Biochemist: The target is a DUF3791 domain-containing protein from an unclassified Fibrobacter.

Target sequence: MDRKDEIILIQVRLLRLAAKTWHKDMSEVAKLFRQYKVYDFMQDMYEEFHVQGDLASLNEVEAYLVVP

Starting minibinder sequence: MTLEEAKRKAERLAAEYVKTLSSSLEELEESFYIAARRFREEAEKYLAELDEEDAEELALFIIYLLAELEDVMQDKLAELRRAAQ

Predicted complex (target, then binder):
Amino acid sequence: MDRKDEIILIQVRLLRLAAKTWHKDMSEVAKLFRQYKVYDFMQDMYEEFHVQGDLASLNEVEAYLVVP
Amino acid sequence: MTLEEAKRKAERLAAEYVKTLSSSLEELEESFYIAARRFREEAEKYLAELDEEDAEELALFIIYLLAELEDVMQDKLAELRRAAQ
Repeated sequence: MDRKDEIILIQVRLLRLAAKTWHKDMSEVAKLFRQYKVYDFMQDMYEEFHVQGDLASLNEVEAYLVVP
Repeated sequence: MTLEEAKRKAERLAAEYVKTLSSSLEELEESFYIAARRFREEAEKYLAELDEEDAEELALFIIYLLAELEDVMQDKLAELRRAAQ
């Protein structure tokens, strides 16, 4: 599996997990992720996200969204 | 092609790939990865018909559609596991 495919699968899994964890529709979370460039952040974090658990990666996304 | 036309085409394409998910408990996850890859490869062809801003928007929508496809797979997986009890 190449790196581009892995990045997309990470983005897909974290979108689903965020919707589940935050009790929001996936469409609402996808809009939020687009607004704050979260998909780009996930791509930048590939070296960390592809080797750690999805909940740990979601915690990193949450920290990213809180930082002013 | 407009961004809205491309989104509708991608939605219809994703719906076609939902139909390719296996009804076999053992094969369902593999069939999802195949469907997801094929859907993405086909839908990415629409990106070339859009300007950069609209293509970026469609690329993000493709990720959303992939997440929905995985939800369908997970629901089906749960159903097949219950039927096997």

Every structure and binding outcome discussed here is a computational prediction, not a measurement.

What happens when the binder takes Y33I and L60P?

Structural biologist: The predicted effect is negative. The binder's Leu60, in helix 3, rests against target Arg34 and Tyr39, while its Tyr33, in helix 2, makes no consistent contact. The mutant cannot be placed reliably on the target. Proline may disrupt helix 3, although the mutations are not separated. The starting design remains the reference, the design each mutant is built from and compared with.

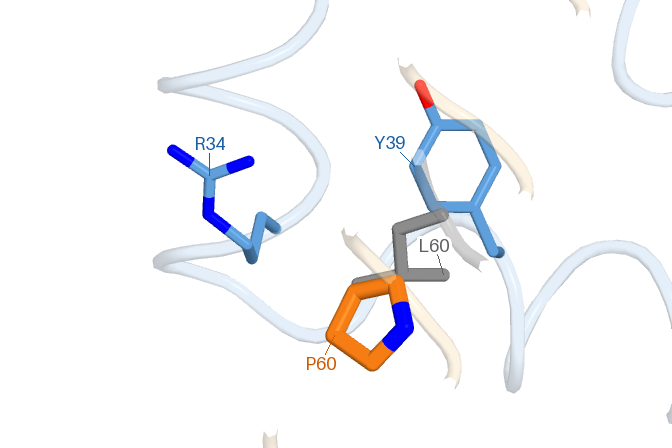
L60P beside target Arg34 and Tyr39, with the old side chain in gray, the new one in orange and target residues in blue. Throughout, dashed lines are the polar contacts of just the one model drawn; some don't hold up in repeat predictions, and the text doesn't count them.

Biochemist: What about L60F?

Structural biologist: Predicted binding is much stronger, and this becomes the reference. Phenylalanine meets the same target residues, Arg34 and Tyr39, and its flat ring probably fits against them better than leucine does. Elsewhere, binder Tyr33 now reaches target Leu9, and binder Asp71 reaches target Met26.

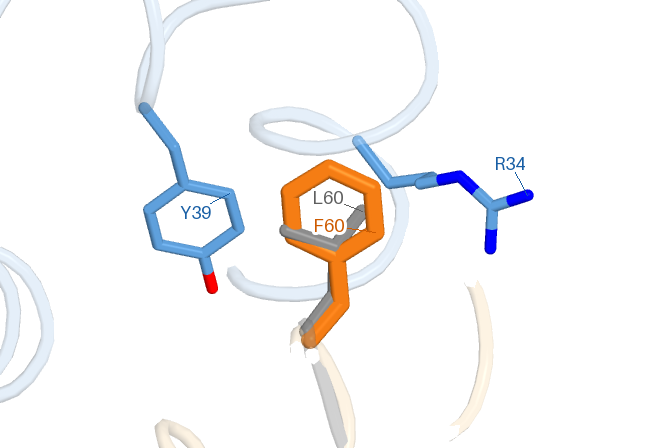
L60F with target Arg34 and Tyr39.

Biochemist: And I63L, a turn further along helix 3?

Structural biologist: It is strongly disfavored by the calculation. Binder Ile63 lies against target Gln11 and Tyr39, whereas leucine keeps only Tyr39. Binder Asp71 also loses target Met26. Since leucine and isoleucine are the same size, the branching of the side chain seems to matter here.

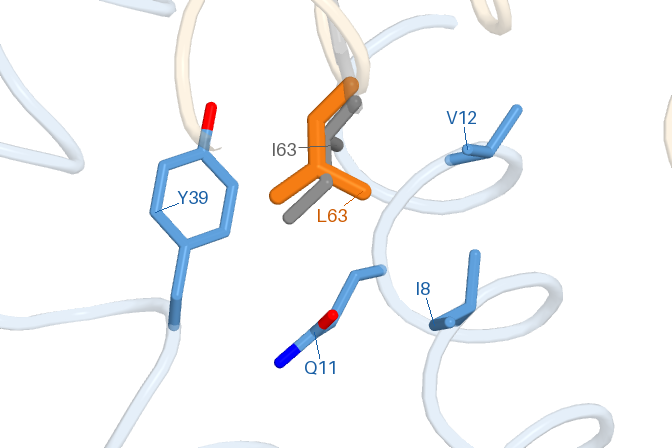
I63L among target Ile8, Gln11, Val12 and Tyr39.

Biochemist: How do A67L and E70Q fare together?

Structural biologist: They are predicted to be very harmful. On binder helix 3, Ala67 nestles against target Leu15, Arg16 and Met26, while Glu70 touches target Val12 and forms a salt bridge with Arg16. The mutant has no dependable binding arrangement. Leucine may be too bulky, and glutamine removes a charge, but neither can be blamed alone.

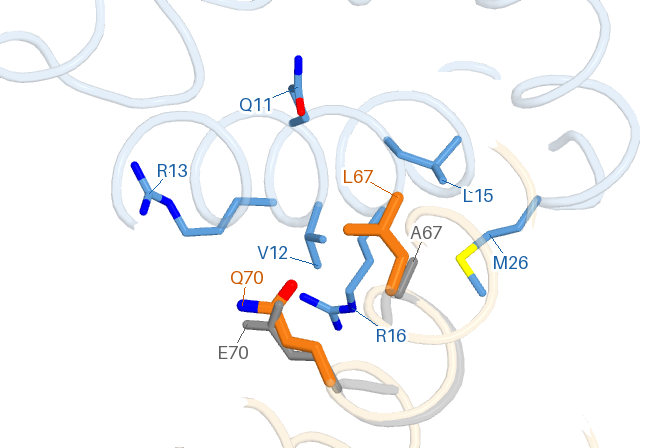
A67L and E70Q laid onto the reference pose, with target Gln11, Val12, Arg13, Leu15, Arg16 and Met26.

Biochemist: What do K19T and R40T do?

Structural biologist: Predicted binding is much weaker. Binder position 19, in helix 1, has no regular target partner before or after. In helix 2, Arg40 forms a salt bridge with target Asp5 and leans on Ile8. The short, neutral threonine only grazes that isoleucine, making R40T the likelier cause.

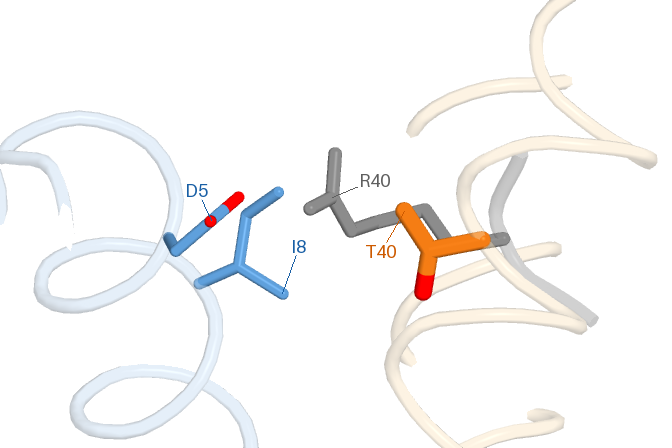
R40T with target Asp5 and Ile8.

Biochemist: What about E57D, in helix 3?

Structural biologist: It is predicted to be harmless, with no real gain, so it is not carried forward. Aspartate keeps the salt bridge to target Arg34 and also lies against that residue. Either length of acidic side chain appears to serve.

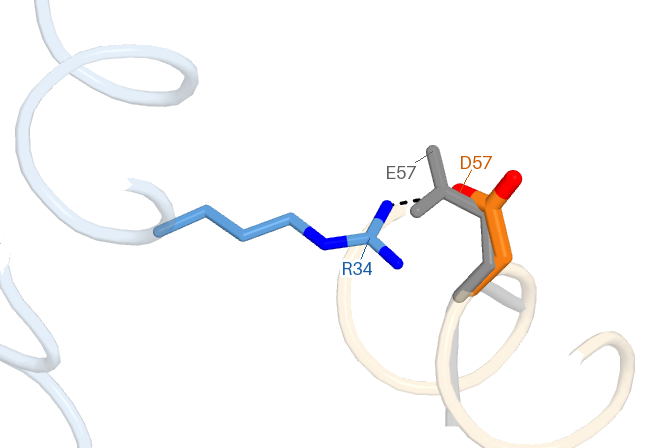
E57D beside target Arg34.

Biochemist: And L58F with E70Y?

Structural biologist: The calculation disfavors this pair. Binder position 58, in helix 3, makes no lasting target contact with either residue. Tyrosine at 70 retains target Val12 and Arg16 and adds Arg13, but gives up the salt bridge. The cost could come from that exchange or from accommodating phenylalanine within the binder.

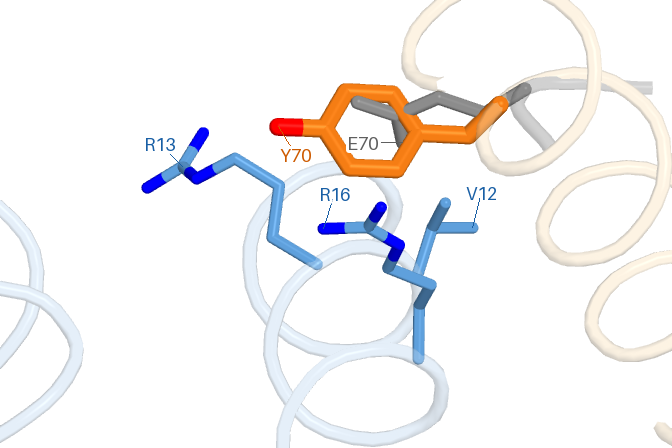
E70Y with target Val12, Arg13 and Arg16.

Biochemist: What does E70S do alone?

Structural biologist: Its predicted effect is negative. Serine only brushes target Val12 and Arg16, so it probably lacks both the reach and the charge that glutamate supplies.

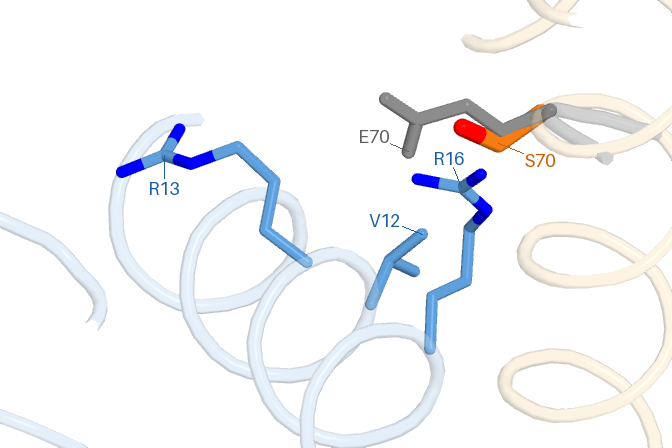
E70S with target Val12, Arg13 and Arg16.

Biochemist: How about E68N with E70W?

Structural biologist: That mutant has much weaker predicted binding. Binder position 68, in helix 3, still touches target Met26. Tryptophan at 70 covers target Val12, Arg13 and Arg16 but cannot form the salt bridge, and binder Asp71 loses target Met26. New contacts from binder Phe32 to target Leu9 and from binder Glu56 to target Arg34 apparently do not compensate.

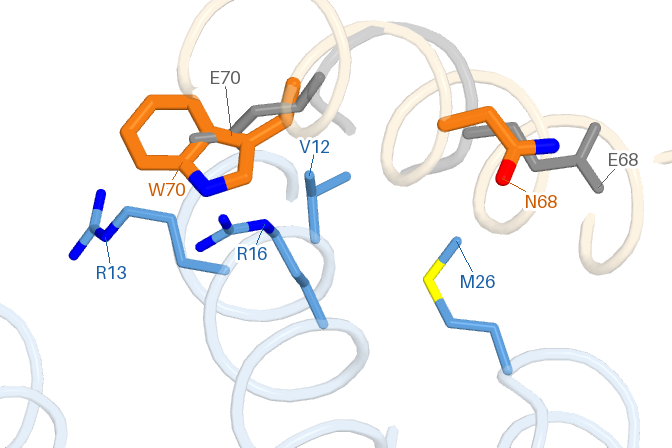
E70W and E68N with target Val12, Arg13, Arg16 and Met26.

Biochemist: What happens with L66N and D71W, both in helix 3?

Structural biologist: The predicted effect is strongly negative. In the reference, binder Leu66 meets target Val12, while binder Asp71 touches target Met26 and pairs with the charge of Arg16. The mutant's placement is uncertain. Putting a polar group beside valine and replacing an acid with a bulky ring could each be costly.

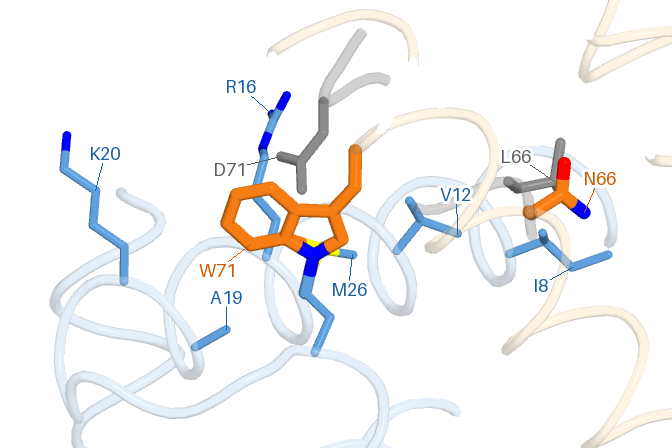
D71W and L66N with target Ile8, Val12, Arg16, Ala19, Lys20 and Met26.

Biochemist: And Y33R with E70Y?

Structural biologist: This pair is favored by the calculation and becomes the reference. Binder position 33 lets go of target Leu9, and Tyr70 again trades the salt bridge for contact across target Val12, Arg13 and Arg16. Binder Asp71 gains a salt bridge to target Lys20 and binder Tyr64 reaches target Ala30, while binder Leu66 leaves target Val12. Because E70Y is disfavored alongside L58F, the accompanying mutation seems to matter, though binder Arg33 has no stable target contact to explain why.

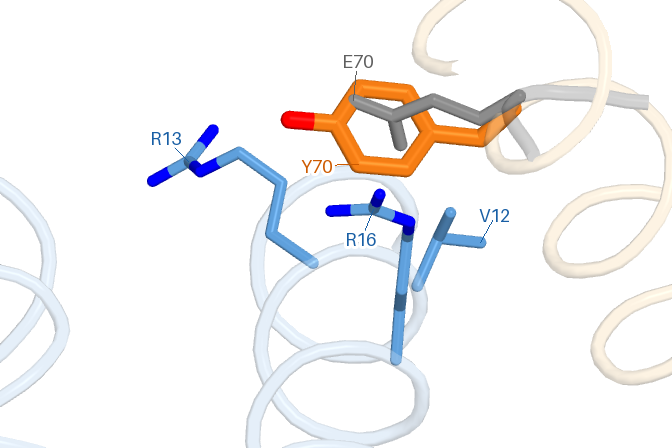
E70Y beside target Val12, Arg13 and Arg16.

Biochemist: What about Y64E and Q74E, in helix 3?

Structural biologist: Together they are predicted to be very harmful. Binder Tyr64 spreads over target Met26, Ser27 and Ala30. Glutamate keeps only Ala30, adding a salt bridge to target Arg34 and a hydrogen bond to Tyr39. Binder position 74 goes from touching target Arg16 to salt bridges with it and Lys20. Nearby packing shifts, with binder Ala67 losing target Leu15 and binder Glu68 losing target Met26. The extra charge pairs seem a poor substitute for that nonpolar contact.

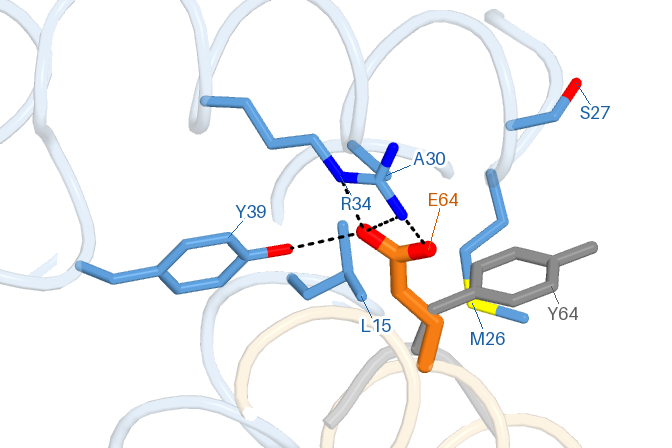
Y64E with target Leu15, Met26, Ser27, Ala30, Arg34 and Tyr39.

Biochemist: How does R37E with A67L turn out?

Structural biologist: The calculation strongly disfavors it and finds no reliable placement. Binder Arg37, in helix 2, has no consistent target partner, whereas Ala67 sits against target Leu15. Both mutants containing A67L behave this way, which suggests limited room there, although neither isolates the mutation.

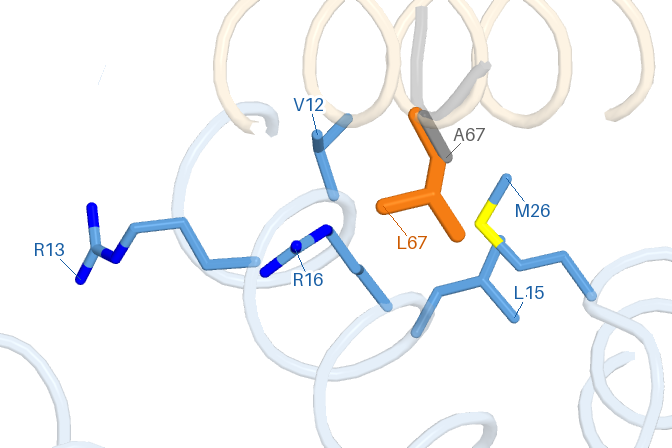
A67L laid onto the reference pose, with target Val12, Arg13, Leu15, Arg16 and Met26.

Biochemist: And R40H by itself?

Structural biologist: Predicted binding is much weaker. Histidine keeps the contact with target Ile8 but loses the salt bridge to Asp5, and binder Tyr64 slips off target Ala30. Arginine's long, positively charged side chain therefore seems valuable, even with the like charge of target Lys4 nearby.

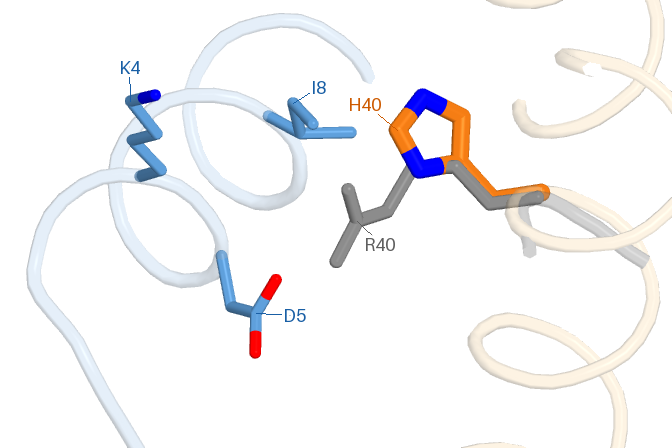
R40H with target Lys4, Asp5 and Ile8.

Biochemist: What about R40E with Y70I?

Structural biologist: They have a large negative predicted effect, and the mutant's position on the target is unresolved. Glutamate at 40 would face target Asp5 with a like charge, consistent with the other losses on replacing this arginine. Isoleucine may also fail to reproduce tyrosine's coverage of target Val12, Arg13 and Arg16.

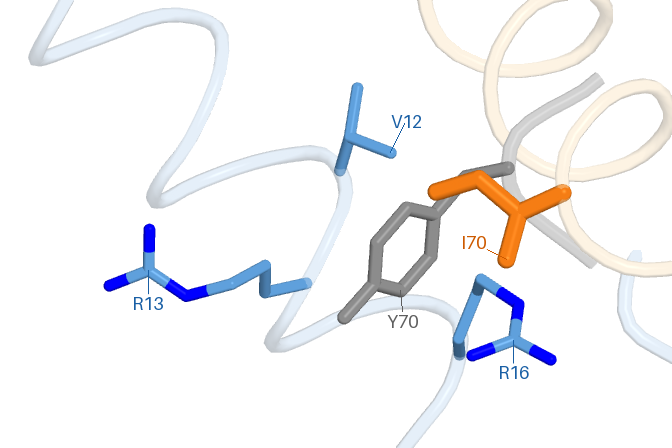
Y70I with target Val12, Arg13 and Arg16.

Biochemist: What do Y70E and D71E do?

Structural biologist: Predicted binding is essentially unchanged, so the reference stays. Glutamate at 70 gives up target Val12 and Arg13 but restores the salt bridge to Arg16. Binder Glu71 preserves the bridges to target Arg16 and Lys20 and the contact with Met26. Charge pairing and aromatic contact may be roughly interchangeable in this setting.

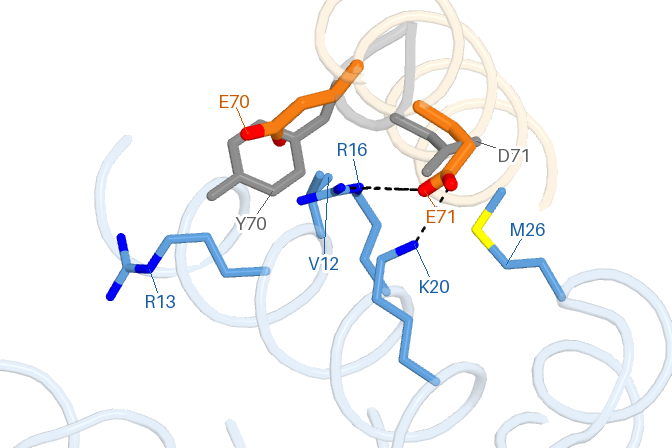
D71E and Y70E with target Val12, Arg13, Arg16, Lys20 and Met26.

Biochemist: And F60G?

Structural biologist: It is predicted to be harmful. Without a side chain, binder position 60 loses target Arg34 and scarcely reaches Tyr39. The salt bridge from binder Asp71 to target Lys20 also disappears. Glycine probably leaves a gap and may loosen the helix.

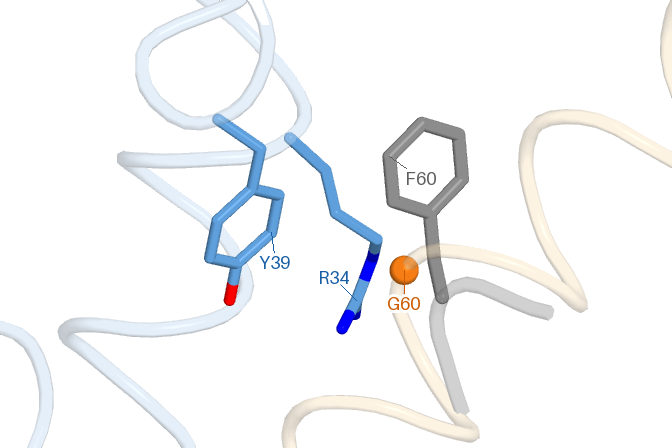
F60G with target Arg34 and Tyr39.

Biochemist: How about R33E with F60Q?

Structural biologist: The predicted effect is positive, and both mutations enter the reference. Glutamine at 60 stays against target Tyr39 and makes a hydrogen bond to Arg34, which may suit this partly polar patch. Binder position 33 still has no regular target partner, but its charge reversal could contribute. Binder Ile63 gains target Val12 and binder Glu57 settles against target Arg34, while binder Tyr70 loses target Val12 and Arg13. Binder Glu56 also comes near the like charge of target Asp40.

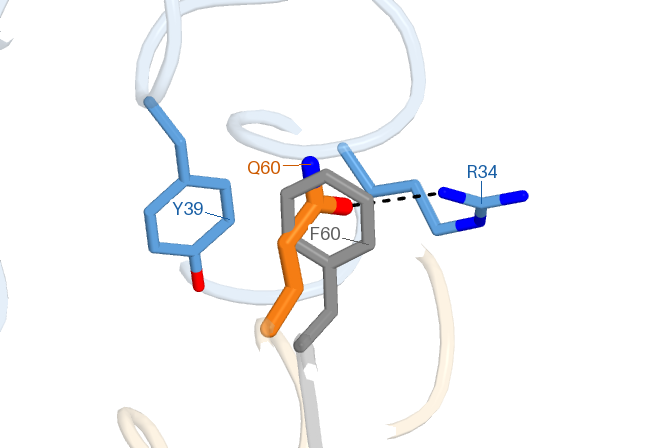
F60Q with target Arg34 and Tyr39.

Biochemist: What happens with Q60F and I63L?

Structural biologist: Predicted binding is weaker, and the reference is kept. Phenylalanine touches target Arg34 and Tyr39 without the hydrogen bond. Leucine at 63 holds target Gln11 and Tyr39 but loses Val12. Binder Tyr70 recovers target Val12 and Arg13, and binder Glu44 bridges to target Lys4, apparently to insufficient effect. The earlier I63L result makes leucine a suspect, so this does not settle glutamine against phenylalanine.

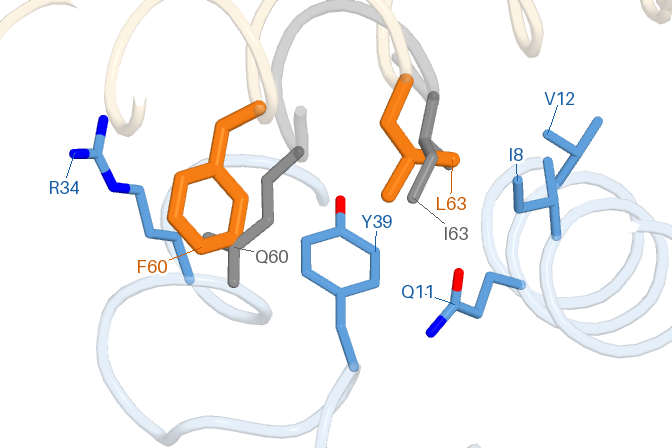
I63L and Q60F with target Ile8, Gln11, Val12, Arg34 and Tyr39.

Biochemist: Which design is best overall?

Structural biologist: The one carrying Y33E, L60Q and E70Y relative to the start. Its predicted binding is much stronger than the starting design's, and its interface is modelled with confidence.

Final sequence: MTLEEAKRKAERLAAEYVKTLSSSLEELEESFEIAARRFREEAEKYLAELDEEDAEELAQFIIYLLAELYDVMQDKLAELRRAAQ

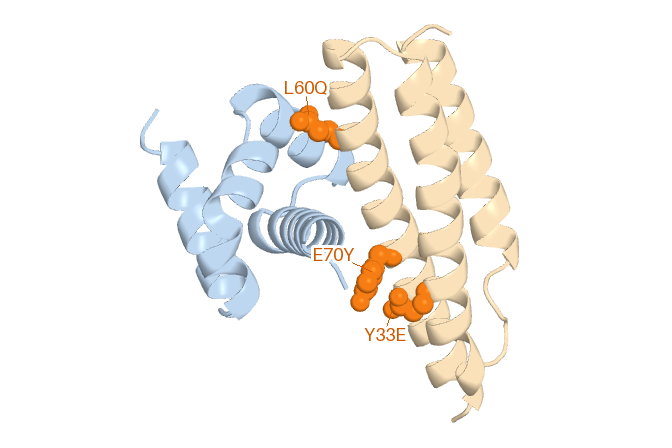
The final complex, with the target in pale blue, the binder in pale orange and side chains that differ from the start as orange spheres.

Biochemist: So what does this target want from a binder?

Structural biologist: The predictions favor an interface carried by binder helix 3, supported from helix 2 by an arginine at 40 that reaches target Asp5 and Ile8. In the middle, they favor isoleucine at 63 against target Gln11, Val12 and Tyr39. Paired mutations also suggest keeping a small alanine at 67 by target Leu15, a tyrosine at 64 over target Met26, Ser27 and Ala30, and a nonpolar leucine at 66 by target Val12.

Around that center, they favor partners for the target's arginines. Either acid appears to serve at binder position 57, facing target Arg34, and at 71, facing target Arg16. Position 60 does well with glutamine or phenylalanine, engaging target Arg34 and Tyr39, and position 70 accepts tyrosine or glutamate depending on the accompanying mutations.

The predictions argue against replacing binder Arg40, and against glycine at 60, leucine at 63 or serine at 70. With less certainty, they also disfavor proline at 60, glutamate at 64, leucine at 67 and tryptophan at 70 or 71. Added salt bridges are not expected to make up for lost packing in the middle of the interface.